Interviewer: The target is an HTH hxlR-type domain-containing protein from Methanobacteriaceae. Where does the binder sit?

Designer: The binder, a nanobody, is modelled against helices and adjoining loops from both ends of the target chain. All structures and binding effects here come from computation, not experiment.

Interviewer: The target sequence is: MDNLDKKVVECPVNLAVNLINKKWTIQILRDIFFGKTHFNEFKENKSVSNKVLSECLKEMEENRLIKKITSPDKTNTEYQLTSLGKSMNRVLYELAMFTLNNEISDKYYTEETKNDLKQSFKRTLDIK

The starting nanobody, numbered sequentially rather than by antibody convention, is: QVQLVESGGGLVQPGGSLRLSCVASGFTLSTGKINSMGWFRQAPGKEREGLSLIGARSGARTSYSDSVKGRFTISRDNAKNTVYLQMNSLKPEDTAVYYCVATRLSGNLLPFYWGQGTQVTVSS

In silico complex, binder last:
């Protein structure tokens, strides 16, 4: 006997992953929280082609995570977080805390460095 | 190499104010930008506390540790690569060495640059 009184719904984790599953999306969100705003800044020290980066930024705009702001004279283009993009701050924070709070990080950081990183991410991401 | 120089520390009575300044230099590394600057402090026998960090871009988000929220204000002059900490309503528990910090996110690397620290003592 099948019980159908519960609705079938999309998994909220899967919905979130669909917004950020392109290779560079999380790293670009991180970069913007750390104050980067320009295409060339996102490319810095990433093994990413201009085409792949451009496609990633376009998808992030279509998903309403970022918005493109062009100066009136078209000499300056910036990418900024939308309200939705800003709400990813906790997701980025918990990714960092997963690493810093587990033995994975022991071969990378001293305990003093872990504390400094935790504090830095908490401030940069505006975690209450 | 990035160097951070703090100034403005000292002795102050409870309820008083101080303004700390931190100037960043070493612009051979500034072919990329300093992404964030800010302040940590460390009281004797305690871990360092991250007080606030402010990004380089105009309108950048700022947050404060609960211990100083409402009393301390961070600001930045990007043309001078200088960050300020205005500290009002100072309390004895604010006594600490205050460190300027800067970060420059580069791909997957996040180096921290630290100043030497400046002592702030709040005592009657």
């Amino acid at each position: 006997m099948d019980n159908l009184d519960k609705k079938v719904v999309e998994c909220p984790v899967n919905l979130a992953v669909n917004l950020i599953n392109k290779k560079w999306t999380i790293q670009i969100l991180r970069d913007i929280f750390f104050g980067k705003t320009h295409f060339n800044e996102f490319k810095e020290n990433k093994s990413v082609s201009n085409k792949v980066l451009s496609e990633c930024l376009k998808e992030m705009e279509e998903n309403r995570l970022i918005k493109k702001i062009t100066s009136p004279d078209k000499t300056n283009t910036e990418y900024q977080l939308t309200s939705l993009g800003k709400s990813m701050n906790r997701v980025l924070y918990e990714l960092a805390m997963f690493t810093l709070n587990n033995e994975i990080s022991d071969k990378y950081y001293t305990e003093e460095t872990k504390n400094d990183l935790k504090q830095s991410f908490k401030r940069t991401l505006d975690i209450k | 190499q990035v160097q951070l120089v703090e100034s403005g520390g000292g002795l102050v009575q409870p309820g008083g104010s101080l303004r700390l300044s931190c100037v960043a230099s070493g612009f051979t590394l500034s072919t990329g930008k300093i992404n964030s600057m800010g302040w940590f402090r460390q009281a004797p026998g305690k871990e360092r506390e991250g007080l606030s960090l402010i990004g380089a871009r105009s309108g950048a988000r700022t947050s404060y540790s609960d211990s100083v929220k409402g009393r301390f204000t961070i600001s930045r002059d990007n043309a001078k690569n200088t960050v300020y900490l205005q500290m009002n309503s100072l309390k004895p528990e604010d006594t600490a060495v205050y460190y300027c910090v800067a970060t420059r996110l580069s791909g997957n690397l996040l180096p921290f640059y630290w100043g030497q620290g400046t002592q702030v003592t709040v005592s009657s």

Each round is compared with the template, the best design so far. How would affinity compare with G55F in the binder?

Designer: It is predicted to be much higher. In CDR2, glycine makes no steady contact, whereas phenylalanine lies against target F33, F34, G35 and T124, probably filling a largely nonpolar gap. Binder R61 also gains hydrogen bonds to the target backbone. This becomes the template.

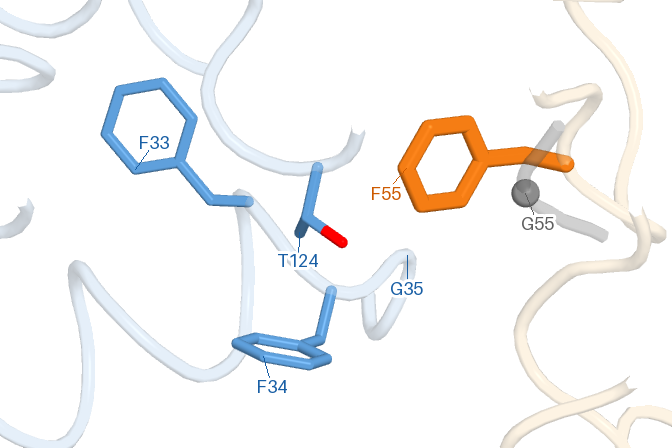
G55F beside target F33, F34, G35 and T124, with the old residue gray, the new orange and the target blue. The close-ups each come from a single predicted structure, whose polar contacts are dashed; the discussion ignores those that don't recur across predictions.

Interviewer: Does T103I raise, lower or preserve binding?

Designer: It raises predicted binding. In CDR3, threonine only grazes target S120, while isoleucine meets target F34, whose ring plausibly favors a nonpolar neighbor. The mutation carries forward.

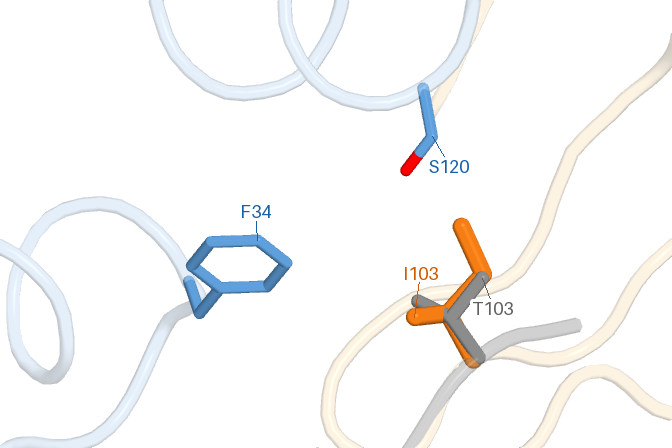
T103I beside target F34 and S120.

Interviewer: Is binding impaired by A56L+L110I?

Designer: No, it is predicted to improve. CDR2 position 56 has no steady contact either way, and CDR3 position 110 keeps touching target F34 and F121. The contacts don't explain the gain, and neither mutation can be credited alone. Both join the template.

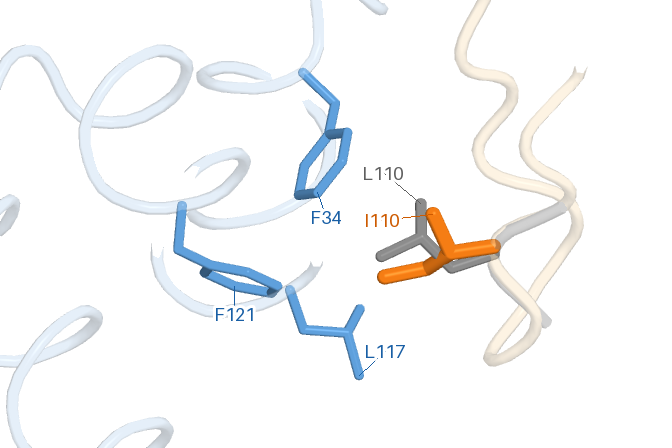
L110I beside target F34, L117 and F121.

Interviewer: What happens with S106Q?

Designer: Predicted binding stays level. The CDR3 serine hydrogen-bonds to target N45, while glutamine only brushes E44 and N45, suggesting that bond is dispensable. The template keeps serine.

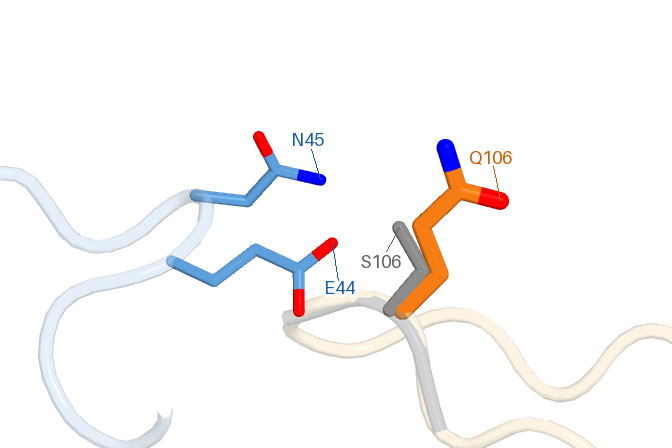
S106Q beside target E44 and N45.

Interviewer: Imagine the template with only F112R changed. How would affinity compare?

Designer: It should be comparable, by prediction. The CDR3 phenylalanine rests on target L117 and S120. Arginine retains the L117 contact, perhaps through its hydrocarbon stem. The template is unchanged.

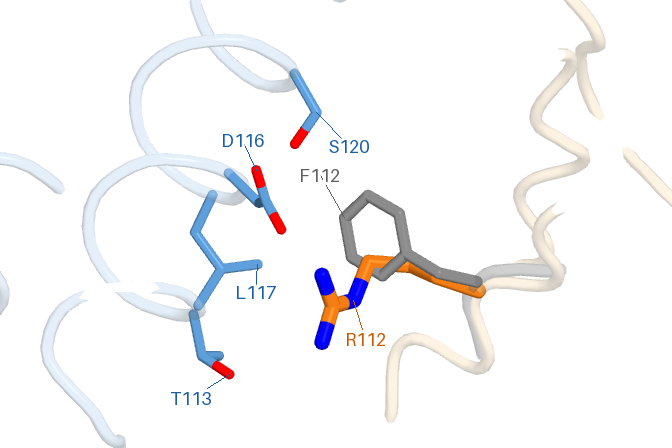
F112R beside target D116, L117 and S120.

Interviewer: Consider L53R. Does it raise, lower or preserve binding?

Designer: It preserves computed binding. Both CDR2 residues contact target R123, and arginine adds hydrogen bonds to S120 and T124. The cost of stripping water from a charge may offset them. Leucine stays.

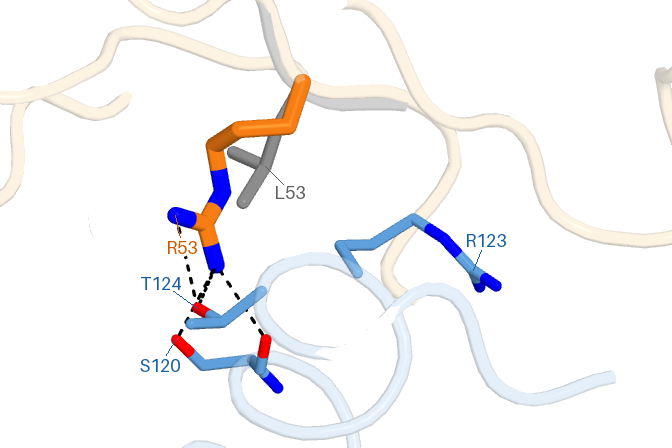
L53R beside target S120, R123 and T124.

Interviewer: Is binding impaired by R57K?

Designer: No, it is predicted to hold. Either CDR2 side chain forms a salt bridge with target E41, so the shared positive charge seems sufficient. The template retains arginine.

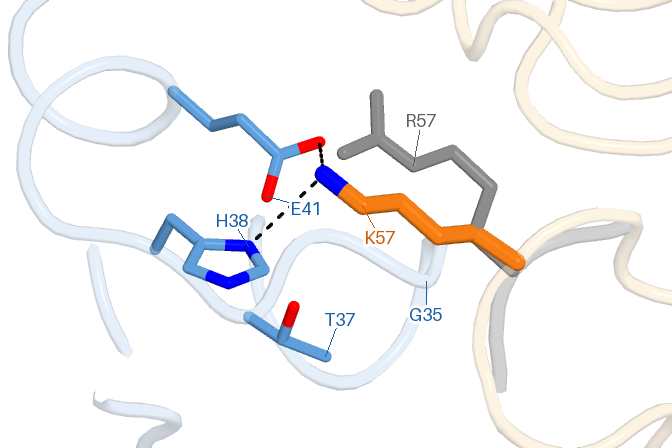
R57K beside target T37, H38 and E41.

Interviewer: What happens when the binder carries S58A?

Designer: Binding is expected to stay level. This CDR2 serine skims target G35 and T37, while alanine settles against G35. The hydroxyl apparently contributes little, and the template stands.

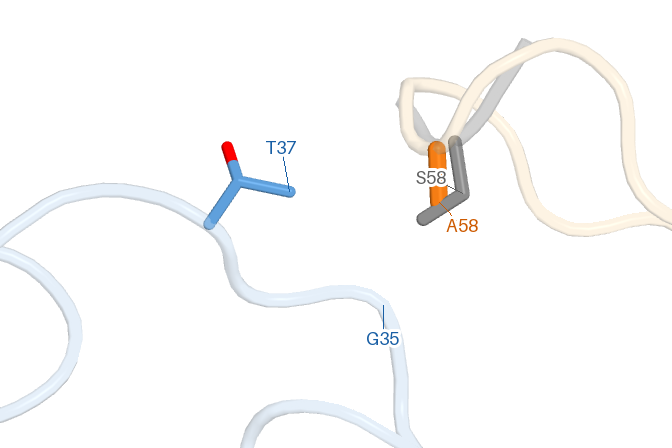
S58A beside target G35 and T37.

Interviewer: How would affinity compare with R61Y+F112H?

Designer: Predicted affinity is lower. In CDR2, R61 hydrogen-bonds to the backbone of target F33 and T124; tyrosine bonds to that of R123, T124 and D126. Histidine loses phenylalanine's contacts with target L117 and S120, and binder R104 loses its salt bridge to target E44. Either mutation could be responsible, and neither is kept.

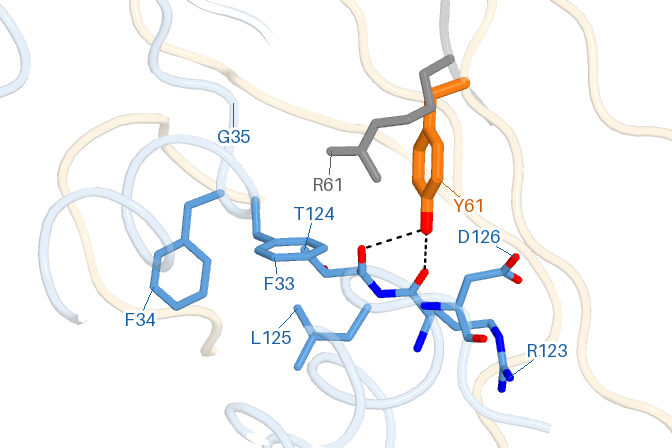
R61Y beside target F33, R123, T124 and D126.

Interviewer: Does G107I raise, lower or preserve binding?

Designer: It lowers predicted binding sharply. The CDR3 glycine's backbone hydrogen-bonds to target R30. Isoleucine instead leans on target N45 and K46, while binder L105 and N108 lose their bonds to target K36 and R30, respectively. A branched side chain probably distorts the loop, so glycine stays.

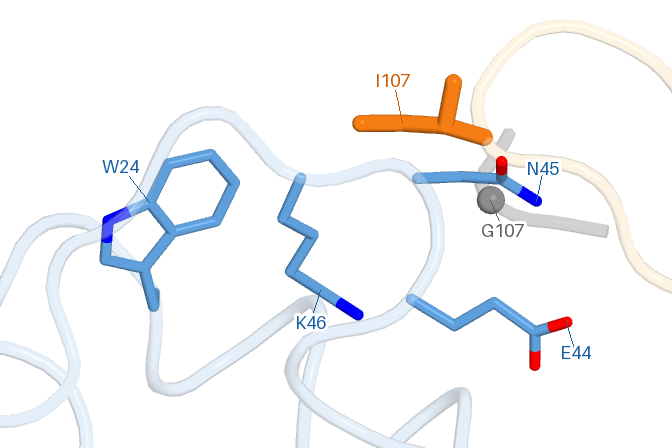
G107I beside target E44, N45 and K46.

Interviewer: Is binding impaired by F55H?

Designer: Yes, in the prediction. The template's phenylalanine touches target F34 and T124. Histidine touches F34 and G35 and bonds to the F33 backbone, but leaves T124. A smaller, more polar ring seems less suited to this patch and is not adopted.

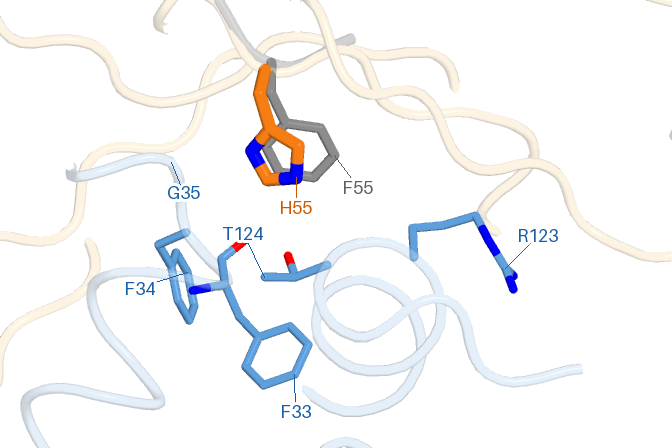
F55H beside target F33, F34, G35 and T124.

Interviewer: What happens with R57Y+I103R?

Designer: Modelled binding deteriorates. Tyrosine trades the salt bridge with target E41 for contact with G35 and T37. Binder I103 only grazes target F34 and S120 in this template; arginine presses against F34 and hydrogen-bonds to S120 and T124. Losing a charge pair or partly burying a new charge could explain the decline. The template stands.

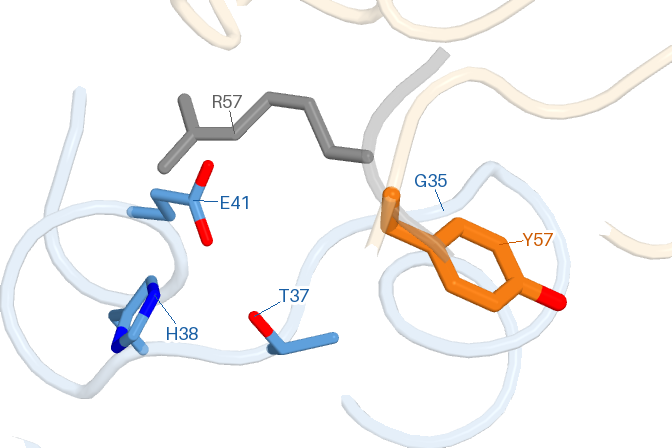
R57Y beside target G35, T37 and E41.

Interviewer: Imagine N108I alone. How would affinity compare?

Designer: It is computed to be lower. The CDR3 asparagine hydrogen-bonds to target R30, whereas isoleucine finds no steady partner. That polar contact appears to matter, and asparagine remains.

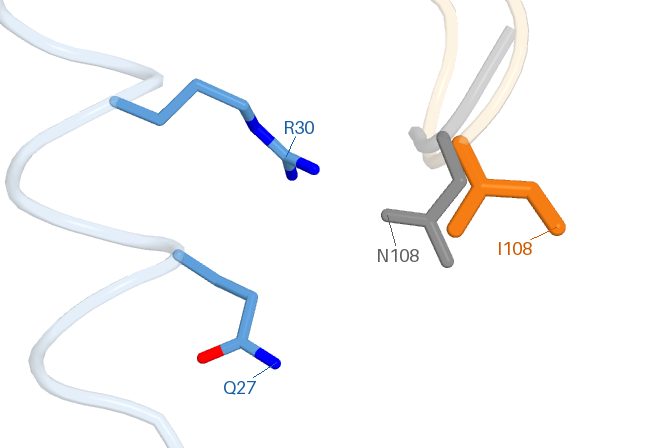
N108I beside target Q27 and R30.

Interviewer: Consider R61W+N108W. Does it raise, lower or preserve binding?

Designer: It lowers predicted binding greatly. Binder W61 loses arginine's bonds to the backbone of target F33 and T124. Binder W108 gives up target R30 and merely brushes Q27, and binder G107 loses its R30 bond too. The bulky rings seem unable to replace these polar links, though their separate costs are unknown. Neither carries forward.

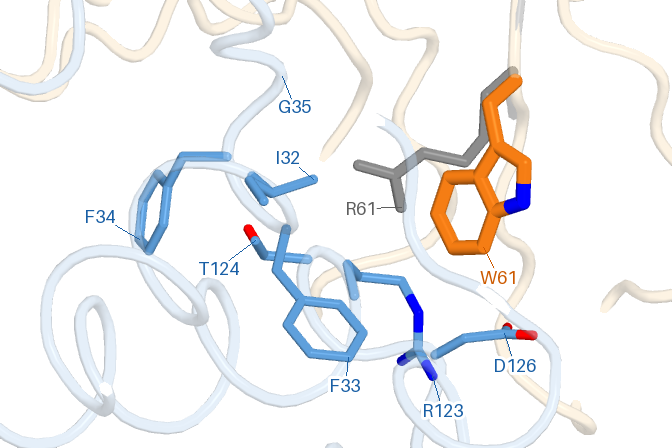
R61W beside target F33, F34 and T124.

Interviewer: Is binding impaired by F55Y+R104K?

Designer: Yes, the predicted loss is large. Tyrosine keeps target F34, swaps close packing with T124 for G35, and hydrogen-bonds to the F33 and T124 backbone. In CDR3, lysine reduces the salt bridge with target E44 to a glancing contact. An awkwardly buried hydroxyl or the lost bridge might be responsible. The template is unchanged.

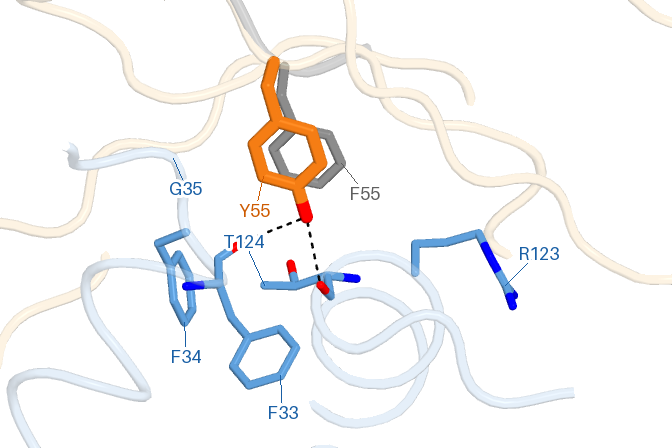
F55Y beside target F33, F34, G35 and T124.

Interviewer: What happens with R104K+S106H?

Designer: Predicted binding stays level, so the template stands. Here lysine keeps the salt bridge with target E44. Histidine replaces serine's bond to target N45 with a backbone one, adds a bond to E44, and nestles against both. Lysine is therefore tolerated in some settings, although histidine could be compensating.

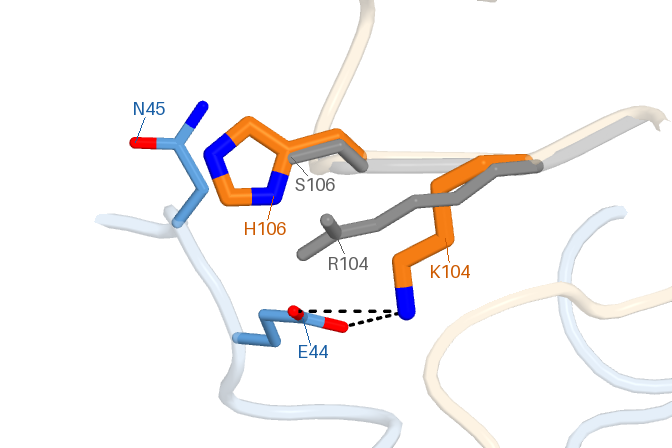
R104K+S106H beside target E44 and N45.

Interviewer: Which design is best overall?

Designer: G55F+A56L+T103I+L110I, which has a confidently modelled interface and is predicted to bind far better than the start. Its sequence is: QVQLVESGGGLVQPGGSLRLSCVASGFTLSTGKINSMGWFRQAPGKEREGLSLIFLRSGARTSYSDSVKGRFTISRDNAKNTVYLQMNSLKPEDTAVYYCVAIRLSGNLIPFYWGQGTQVTVSS

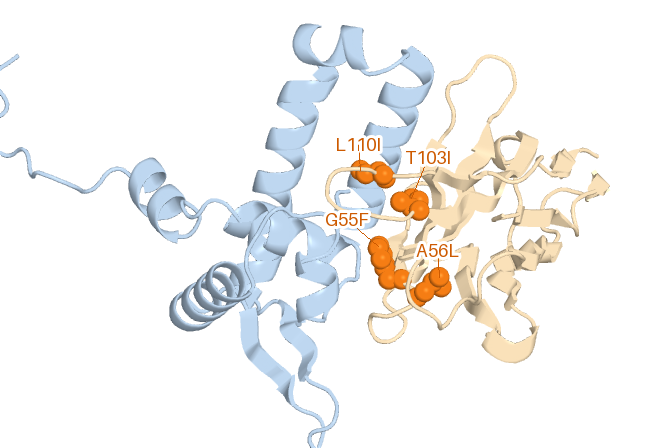
The whole final complex, with the target pale blue, the binder pale orange and side chains differing from the start as orange spheres.

Interviewer: What does this target want from a binder?

Designer: The predictions favor nonpolar side chains around target F34: phenylalanine at binder position 55, with I103, L105 and I110 nearby. They also favor polar links, from binder R61 to the target backbone, from binder G107 and N108 to target R30, and from positive charges at binder 57 and 104 to target E41 and E44. Framework residues F40, R48 and W114 meet the target's C-terminal helix, but their importance is untested.

Binder positions 53, 58, 106 and 112 each tolerate some change. The predictions argue against bulk at 107, hydrophobic replacements at 108, polar rings at 55 and, less certainly, aromatics at 61. They favor preserving the nonpolar fit and established polar links over simply adding hydrogen bonds.